Student: The target is a DUF4174 domain-containing protein from Paracoccaceae: MLRATLIALIAATALPATAQEVLDEYLWQARPIVLFANSPNDPRLVQQLDMLTQAERDLEERDVVIIVDTDDESDLRTEFRPQDFQFLLIGKDGQVQYRRPDPVPVRELVRVIDRMPLRRQEMGRN

The starting binder is a nanobody: QVKLQESGGGLVQPGESLTLSCAVSVRDFDVYTLGWYRQAPGKQREMVASIYRVGITLYLDSVKGRFTVSRDNTKNTVKLQMNSLKPEDTAIYYCNARWYKDDDTYEYWGQGTQVTVSS

Computed backbone of the complex, before any changes:
């Protein structure tokens, strides 16, 4: 039991430990991107992180947080059951909005987020 | 011209600690992903720890909780704090700097520093 030093740890009710417990801190606060890989050395994970971390302003403007999960038995894996590398985008409402088995370019990510109803409302207030 | 220079390797006993340091000679240090790799005799080089410009860190499973990677963007250095060292941590440790730009990855390596943990 490595000290829940993972990116986020959230306690929940008596149901089996779930991705909901991990993600609850972001509900209505952020749009998590979960990157699943079987190894921290997976080339697709490396490529995706390289893309995302060079686009810090675009991600911050959209309240994106990055969660990397290379743990075989994590709660997130139990919920989402990735088979290999997986890109997962979760909206502020806690719903999976976009899921791909390959790295996603930042321009596509921005396009997906900017069409979300809540994001359109956020931009209208500017 | 990018140059990476490691220091801090040596011979230690099991359970002891070492701090590796890498000086990275570049103009825009803060855009790089920095990391430490290691290669033991007869084995493939493996990633030990990486630290991204936004503070995300990744670790090899066998070193989690014992090793800590950090970067100092004012001194252009990346460090690896290695605690509770074990004989299986014996390897040459290499500093790595990587920059993704315009769909290309620019990658640079240091010469390596030996870490030996006696059995």
């Amino acid at each position: 039991m490595l000290r829940a030093t993972l990116i986020a740890l959230i306690a929940a009710t008596a149901l089996p430990a779930t991705a909901q417990e991990v993600l609850d801190e972001y509900l209505w606060q952020a749009r998590p991107i979960v990157l699943f890989a079987n190894s921290p050395n997976d080339p697709r994970l490396v490529q995706q992180l390289d893309m995302l971390t060079q686009a810090e302003r675009d991600l911050e403007e959209r309240d994106v947080v990055i969660i990397v999960d290379t743990d075989d038995e994590s709660d997130l894996r139990t919920e989402f059951r990735p088979q290999d590398f997986q890109f997962l985008l979760i909206g502020k409402d806690g719903q999976v909005q976009y899921r791909r088995p390959d790295p996603v370019p930042v321009r596509e990510l921005v396009r997906v987020i900017d069409r979300m109803p809540l994001r359109r409302q956020e931009m209208g207030r500017n | 011209q990018v140059k990476l220079q490691e220091s801090g390797g040596g011979l230690v006993q099991p359970g002891e600690s070492l701090t590796l340091s890498c000086a990275v000679s570049v103009r825009d240090f803060d855009v790089y992903t920095l990391g430490w790799y290691r290669q033991a005799p007869g084995k493939q080089r493996e990633m030990v720890a990486s630290i991204y410009r936004v503070g995300i860190t990744l670790y090899l499973d066998s070193v989690k909780g014992r090793f800590t990677v950090s970067r100092d963007n004012t001194k252009n250095t990346v460090k690896l704090q290695m605690n509770s060292l074990k004989p299986e941590d014996t390897a040459i440790y290499y500093c790595n700097a990587r920059w993704y730009k315009d769909d290309d990855t620019y990658e640079y390596w240091g010469q390596g520093t030996q870490v030996t943990v006696s059995s």

How does it sit?

Tutor: Every structure and binding effect here is computed, not measured. With each chain numbered sequentially, the nanobody lies against a mostly helical site. In CDR2, Tyr52, Arg53 and Val54 gather around target Thr53, Ile56 meets target Ile66, and Leu58 covers target Pro40, Leu49 and Val68. Framework Met47 also touches that proline. In CDR3, Arg98 forms a salt bridge with target Asp50, and Tyr100 rests on target Asp50, Met51 and Gln54. CDR1's Val31 makes a backbone hydrogen bond to that glutamine.

Student: What does the mutation Arg53→Gly do?

Tutor: It gives a better predicted binder, which becomes the running best. Arginine's hydrogen bond to target Gln54 goes, and glycine only grazes target Thr53 and Glu56. However, binder Thr33 gains a hydrogen bond to target Asp50, and binder Val54 reaches target Ile66. Removing bulk may let the loops settle differently.

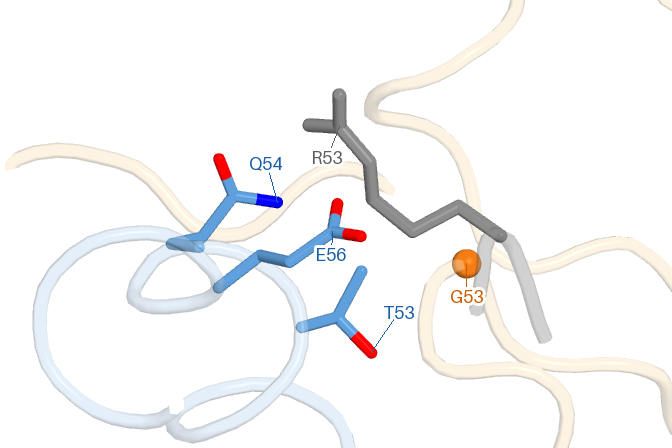
Arg53→Gly near target Thr53, Gln54 and Glu56, with the old side chain gray, the new orange and target residues blue. Throughout, dashed lines are the polar contacts of just the one model drawn; the text goes by what most predictions agree on, which may be fewer bonds.

Student: What about Val31→Gly, Gly53→Arg and Leu58→Ile?

Tutor: They badly underperform the running best in silico. Arginine forms a salt bridge with target Glu56, and isoleucine keeps leucine's partners, but the hydrogen bonds from binder positions 31 and 33 disappear. No single mutation can be blamed.

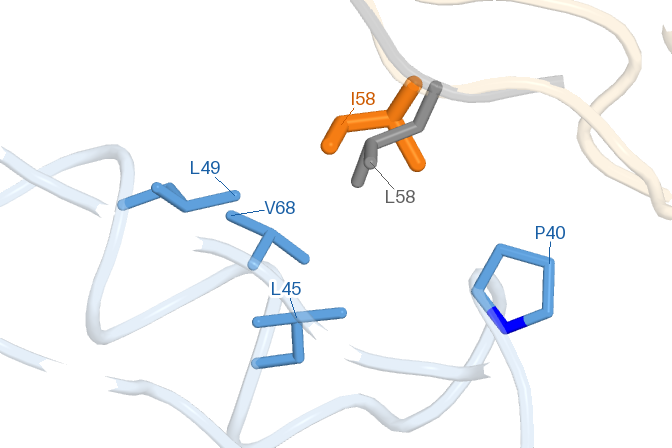
Leu58→Ile beside target Pro40, Leu49 and Val68.

Student: And Val31→Thr with Gly53→Pro?

Tutor: The calculation strongly disfavors them. Proline sits against target Thr53, but the same hydrogen bonds vanish, and binder Ile56 leaves target Leu49. Proline's rigid backbone might displace the loop, though this step doesn't isolate it.

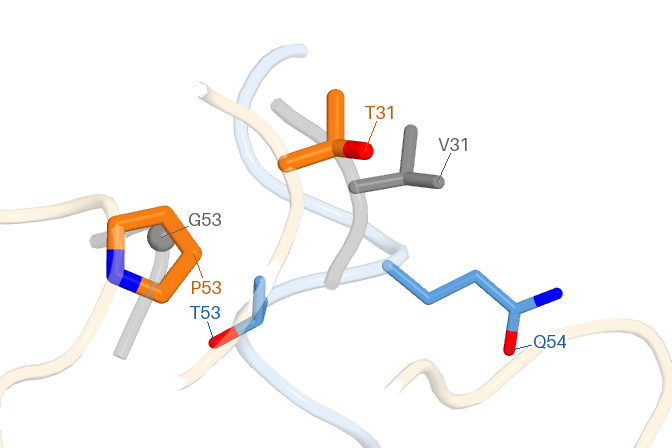
Gly53→Pro and Val31→Thr near target Thr53 and Gln54.

Student: How do Val31→Pro, Tyr52→Phe and Tyr100→Ile fare?

Tutor: Predicted binding is about level, so the running best stays. Where Tyr52 touched target Leu49, phenylalanine adds target Val46, Asp50 and Thr53. Proline loses the backbone hydrogen bond to target Gln54, while isoleucine makes one but gives up target Met51. Gains and losses may cancel.

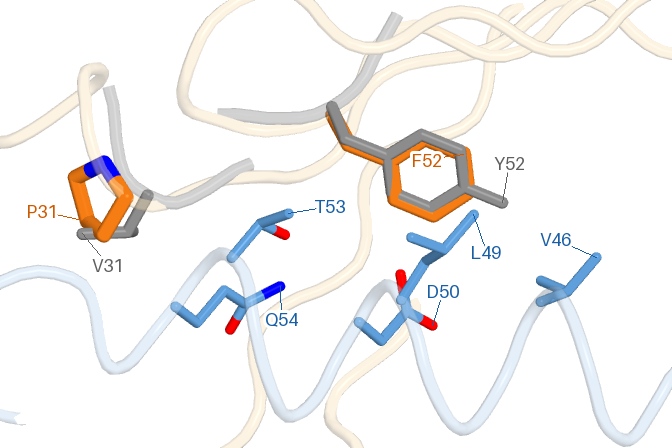
Tyr52→Phe and Val31→Pro with target Val46, Leu49, Thr53 and Gln54.

Student: What happens with Ile56→Asn alone?

Tutor: It is a far poorer predicted binder. Isoleucine lay against target Leu49 and Ile66, and the variant cannot be placed reliably. A polar amide probably suits that hydrophobic patch badly.

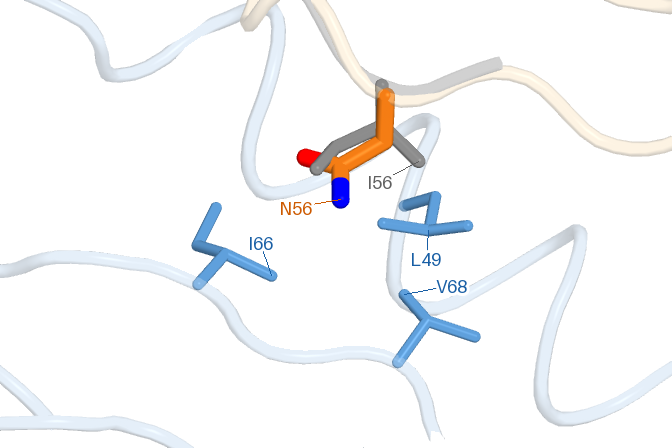
Ile56→Asn near target Leu49, Ile66 and Val68.

Student: And Leu58→Ala, Tyr59→Phe and Thr105→Asp?

Tutor: These are predicted to destabilize the complex greatly, leaving its arrangement uncertain. Binder Tyr59 and Thr105 had only marginal contacts, whereas Leu58 covered target Pro40 and Val68. Losing that cover could matter, as could adding negative charge near target Asp50.

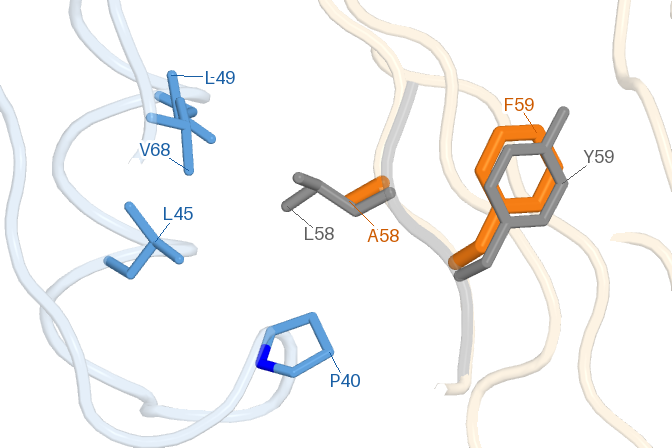
Leu58→Ala and Tyr59→Phe near target Pro40, Leu49 and Val68.

Student: What comes of Thr33→Asp with Tyr100→Trp?

Tutor: The pair is heavily disfavored by the calculation. The nanobody adopts a different pose, with tryptophan on target Val96 and Arg99, and aspartate near the like-charged target Glu79. Aspartate may repel threonine's former partner, target Asp50, or tryptophan may not fit tyrosine's place.

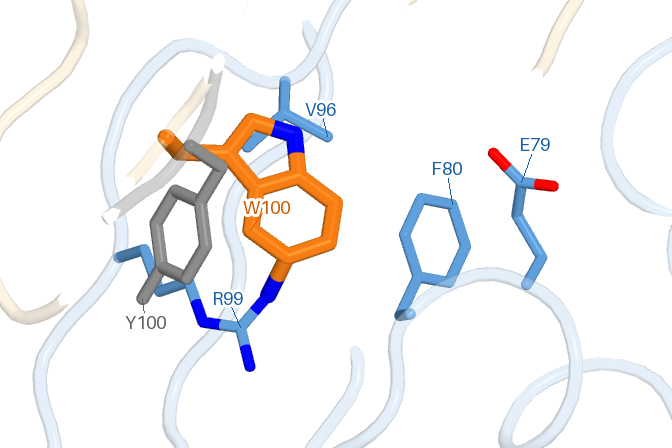
Tyr100→Trp near target Glu79, Val96 and Arg99, with the old binder laid onto the new pose.

Student: What about Tyr52→His and Tyr100→Lys?

Tutor: In silico, they underperform by a wide margin. No dependable pose emerges, so one can only infer that more polar side chains are poor substitutes for the rings on target Leu49 and Met51.

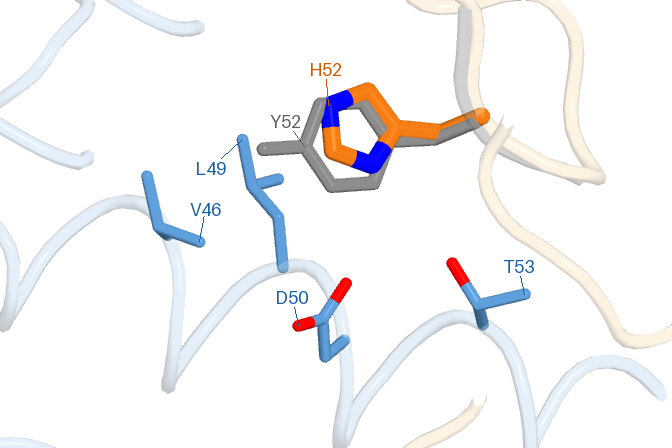
Tyr52→His near target Val46, Leu49 and Thr53, with the variant laid onto the earlier pose.

Student: And Tyr52→Val with Trp99→Asn?

Tutor: That makes a much poorer predicted binder, again without a trustworthy placement. Valine may be too short to cover target Leu49. Tryptophan only brushed target Gln54, but its replacement could also contribute.

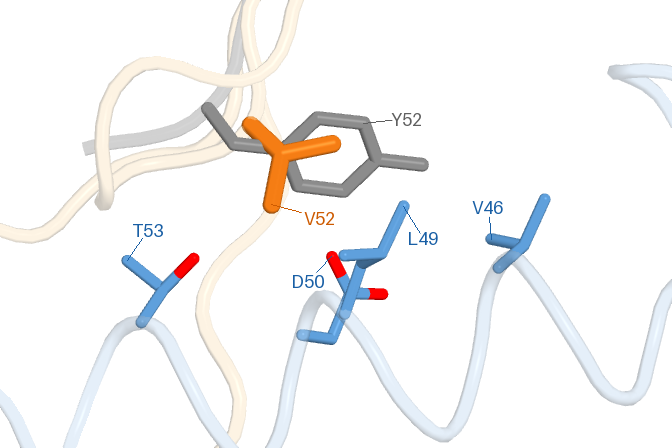
Tyr52→Val near target Val46, Leu49 and Thr53, with the variant laid onto the earlier pose.

Student: How does Thr105→Ser do?

Tutor: The calculation disfavors it. Dropping a methyl group removes a faint contact with target Asp50, which hardly explains the result.

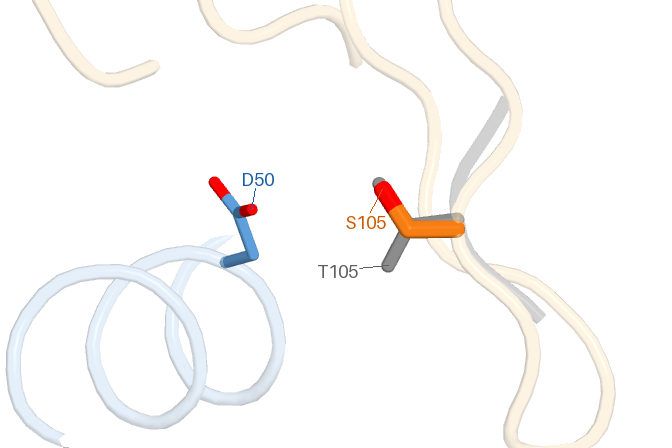
Thr105→Ser near target Asp50.

Student: And Leu58→Pro?

Tutor: It is predicted to destabilize the complex severely. Proline loses target Val68 and only skims target Pro40. It probably lacks leucine's reach and may also strain the backbone.

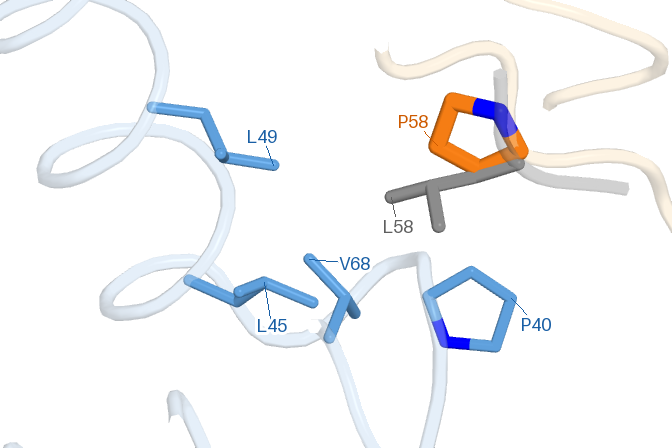
Leu58→Pro beside target Pro40, Leu49 and Val68.

Student: What do Val31→Thr, Tyr52→Phe and Val54→Met do?

Tutor: In silico they outperform the running best, which carried only Arg53→Gly, and all three are kept. Threonine preserves the backbone hydrogen bond to target Gln54. Phenylalanine again spreads across target Val46, Leu49, Asp50 and Thr53, while the longer methionine adds target Glu56 and Leu59. Binder Leu58 trades target Val68 for Leu45 and Leu49. Broader hydrophobic coverage is a plausible reason, but the credit belongs to the group.

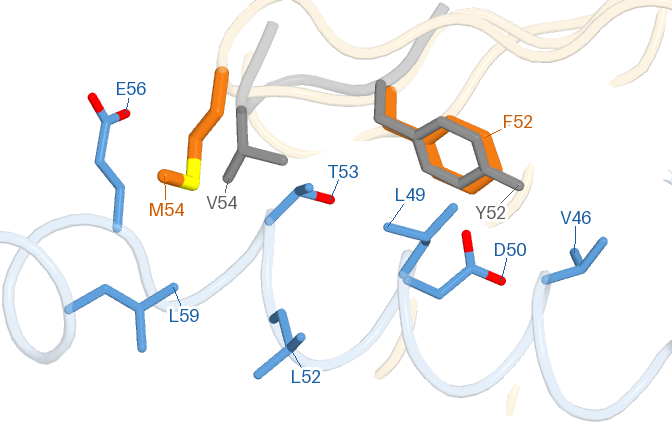
Val54→Met and Tyr52→Phe with target Val46, Leu49, Thr53, Glu56 and Leu59.

Student: From there, what about Thr33→Phe, Tyr59→Gln and Arg98→Lys?

Tutor: The result is a far poorer predicted binder. Lysine keeps the salt bridge to target Asp50, and position 59 stays peripheral. Phenylalanine touches that aspartate but cannot replace threonine's hydrogen bond, and binder Tyr100 loses target Met51 and its backbone hydrogen bond to target Gln54. The new ring may crowd this region.

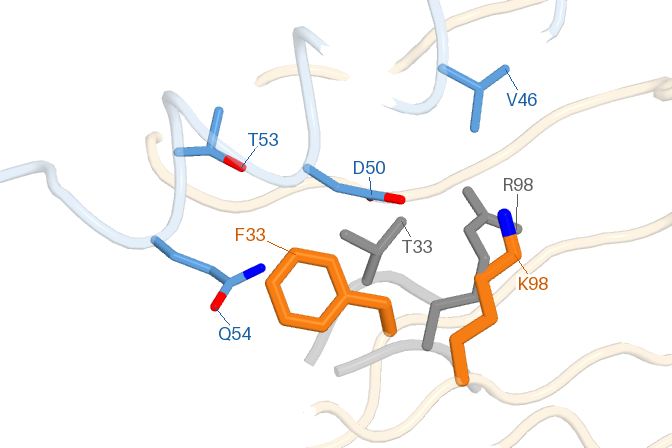
Thr33→Phe and Arg98→Lys near target Asp50 and Gln54.

Student: And Ile56→Met with Tyr100→Phe?

Tutor: This step is strongly disfavored by the calculation. Methionine adds target Val68, but position 100 loses its backbone hydrogen bond to target Gln54, and binder Leu58 and Asp61 leave target Pro40. Either mutation might shift the fit, conservative as both look.

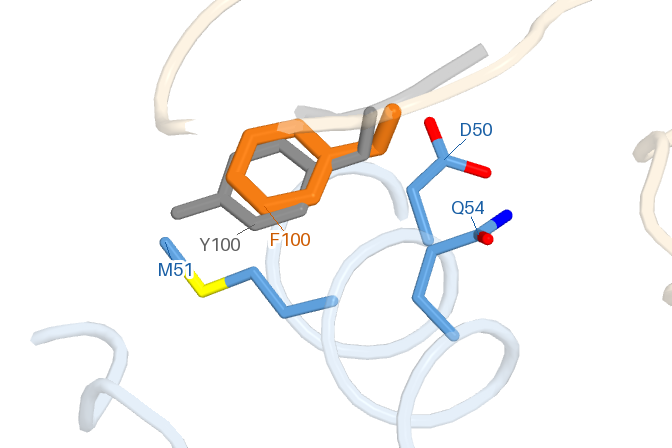
Tyr100→Phe beside target Asp50, Met51 and Gln54.

Student: How about Arg98→Tyr with Trp99→Leu?

Tutor: They are predicted to stabilize the complex and join the running best. Tyrosine gives up the salt bridge to lie across target Val46, Gln47 and Asp50. Leucine settles against target Gln54, which tryptophan merely grazed. Binder Tyr100 gains target Gln47 and a backbone hydrogen bond to target Asp50. A snugger CDR3 seems to outweigh contacts lost at target Pro40, Asn41 and Ile66, though neither mutation is tested alone.

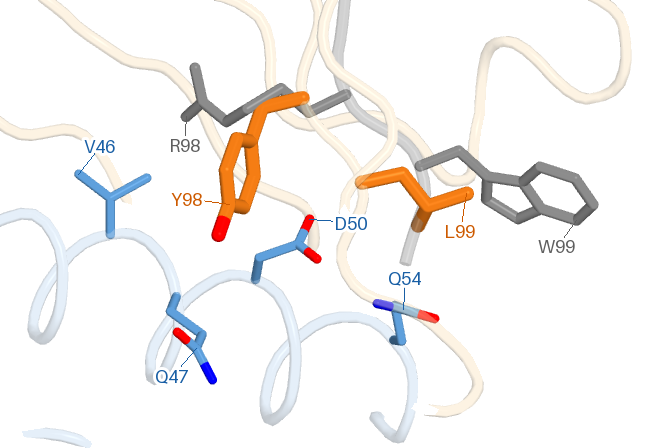
Arg98→Tyr and Trp99→Leu with target Val46, Gln47, Asp50 and Gln54.

Student: Which design is best overall?

Tutor: The one carrying Val31→Thr, Tyr52→Phe, Arg53→Gly, Val54→Met, Arg98→Tyr and Trp99→Leu. It is a far better predicted binder than the start, with a confidently modelled interface: QVKLQESGGGLVQPGESLTLSCAVSVRDFDTYTLGWYRQAPGKQREMVASIFGMGITLYLDSVKGRFTVSRDNTKNTVKLQMNSLKPEDTAIYYCNAYLYKDDDTYEYWGQGTQVTVSS

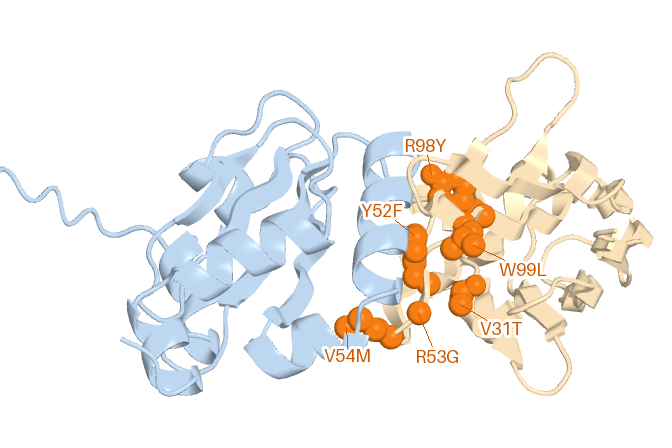
The final complex, with the target pale blue, the binder pale orange and side chains that differ from the start as orange spheres.

Student: So what does this target want from a binder?

Tutor: The predictions favor a hydrophobic CDR2 face: Phe52, Ile56 and Leu58 around target Leu49, and Met54 reaching target Leu59, with a small glycine at 53. Around target Asp50 and Gln54, they favor close packing from binder Tyr98 and Leu99, plus hydrogen bonds from binder Thr33 and Tyr100. A salt bridge there appears dispensable.

The clearest things to avoid in the binder are asparagine at 56 and proline at 58, followed by arginine at 53 and serine at 105. Combined mutations also caution, less directly, against acidic or bulky residues at 33, small or more polar ones at 52, and replacing Tyr100.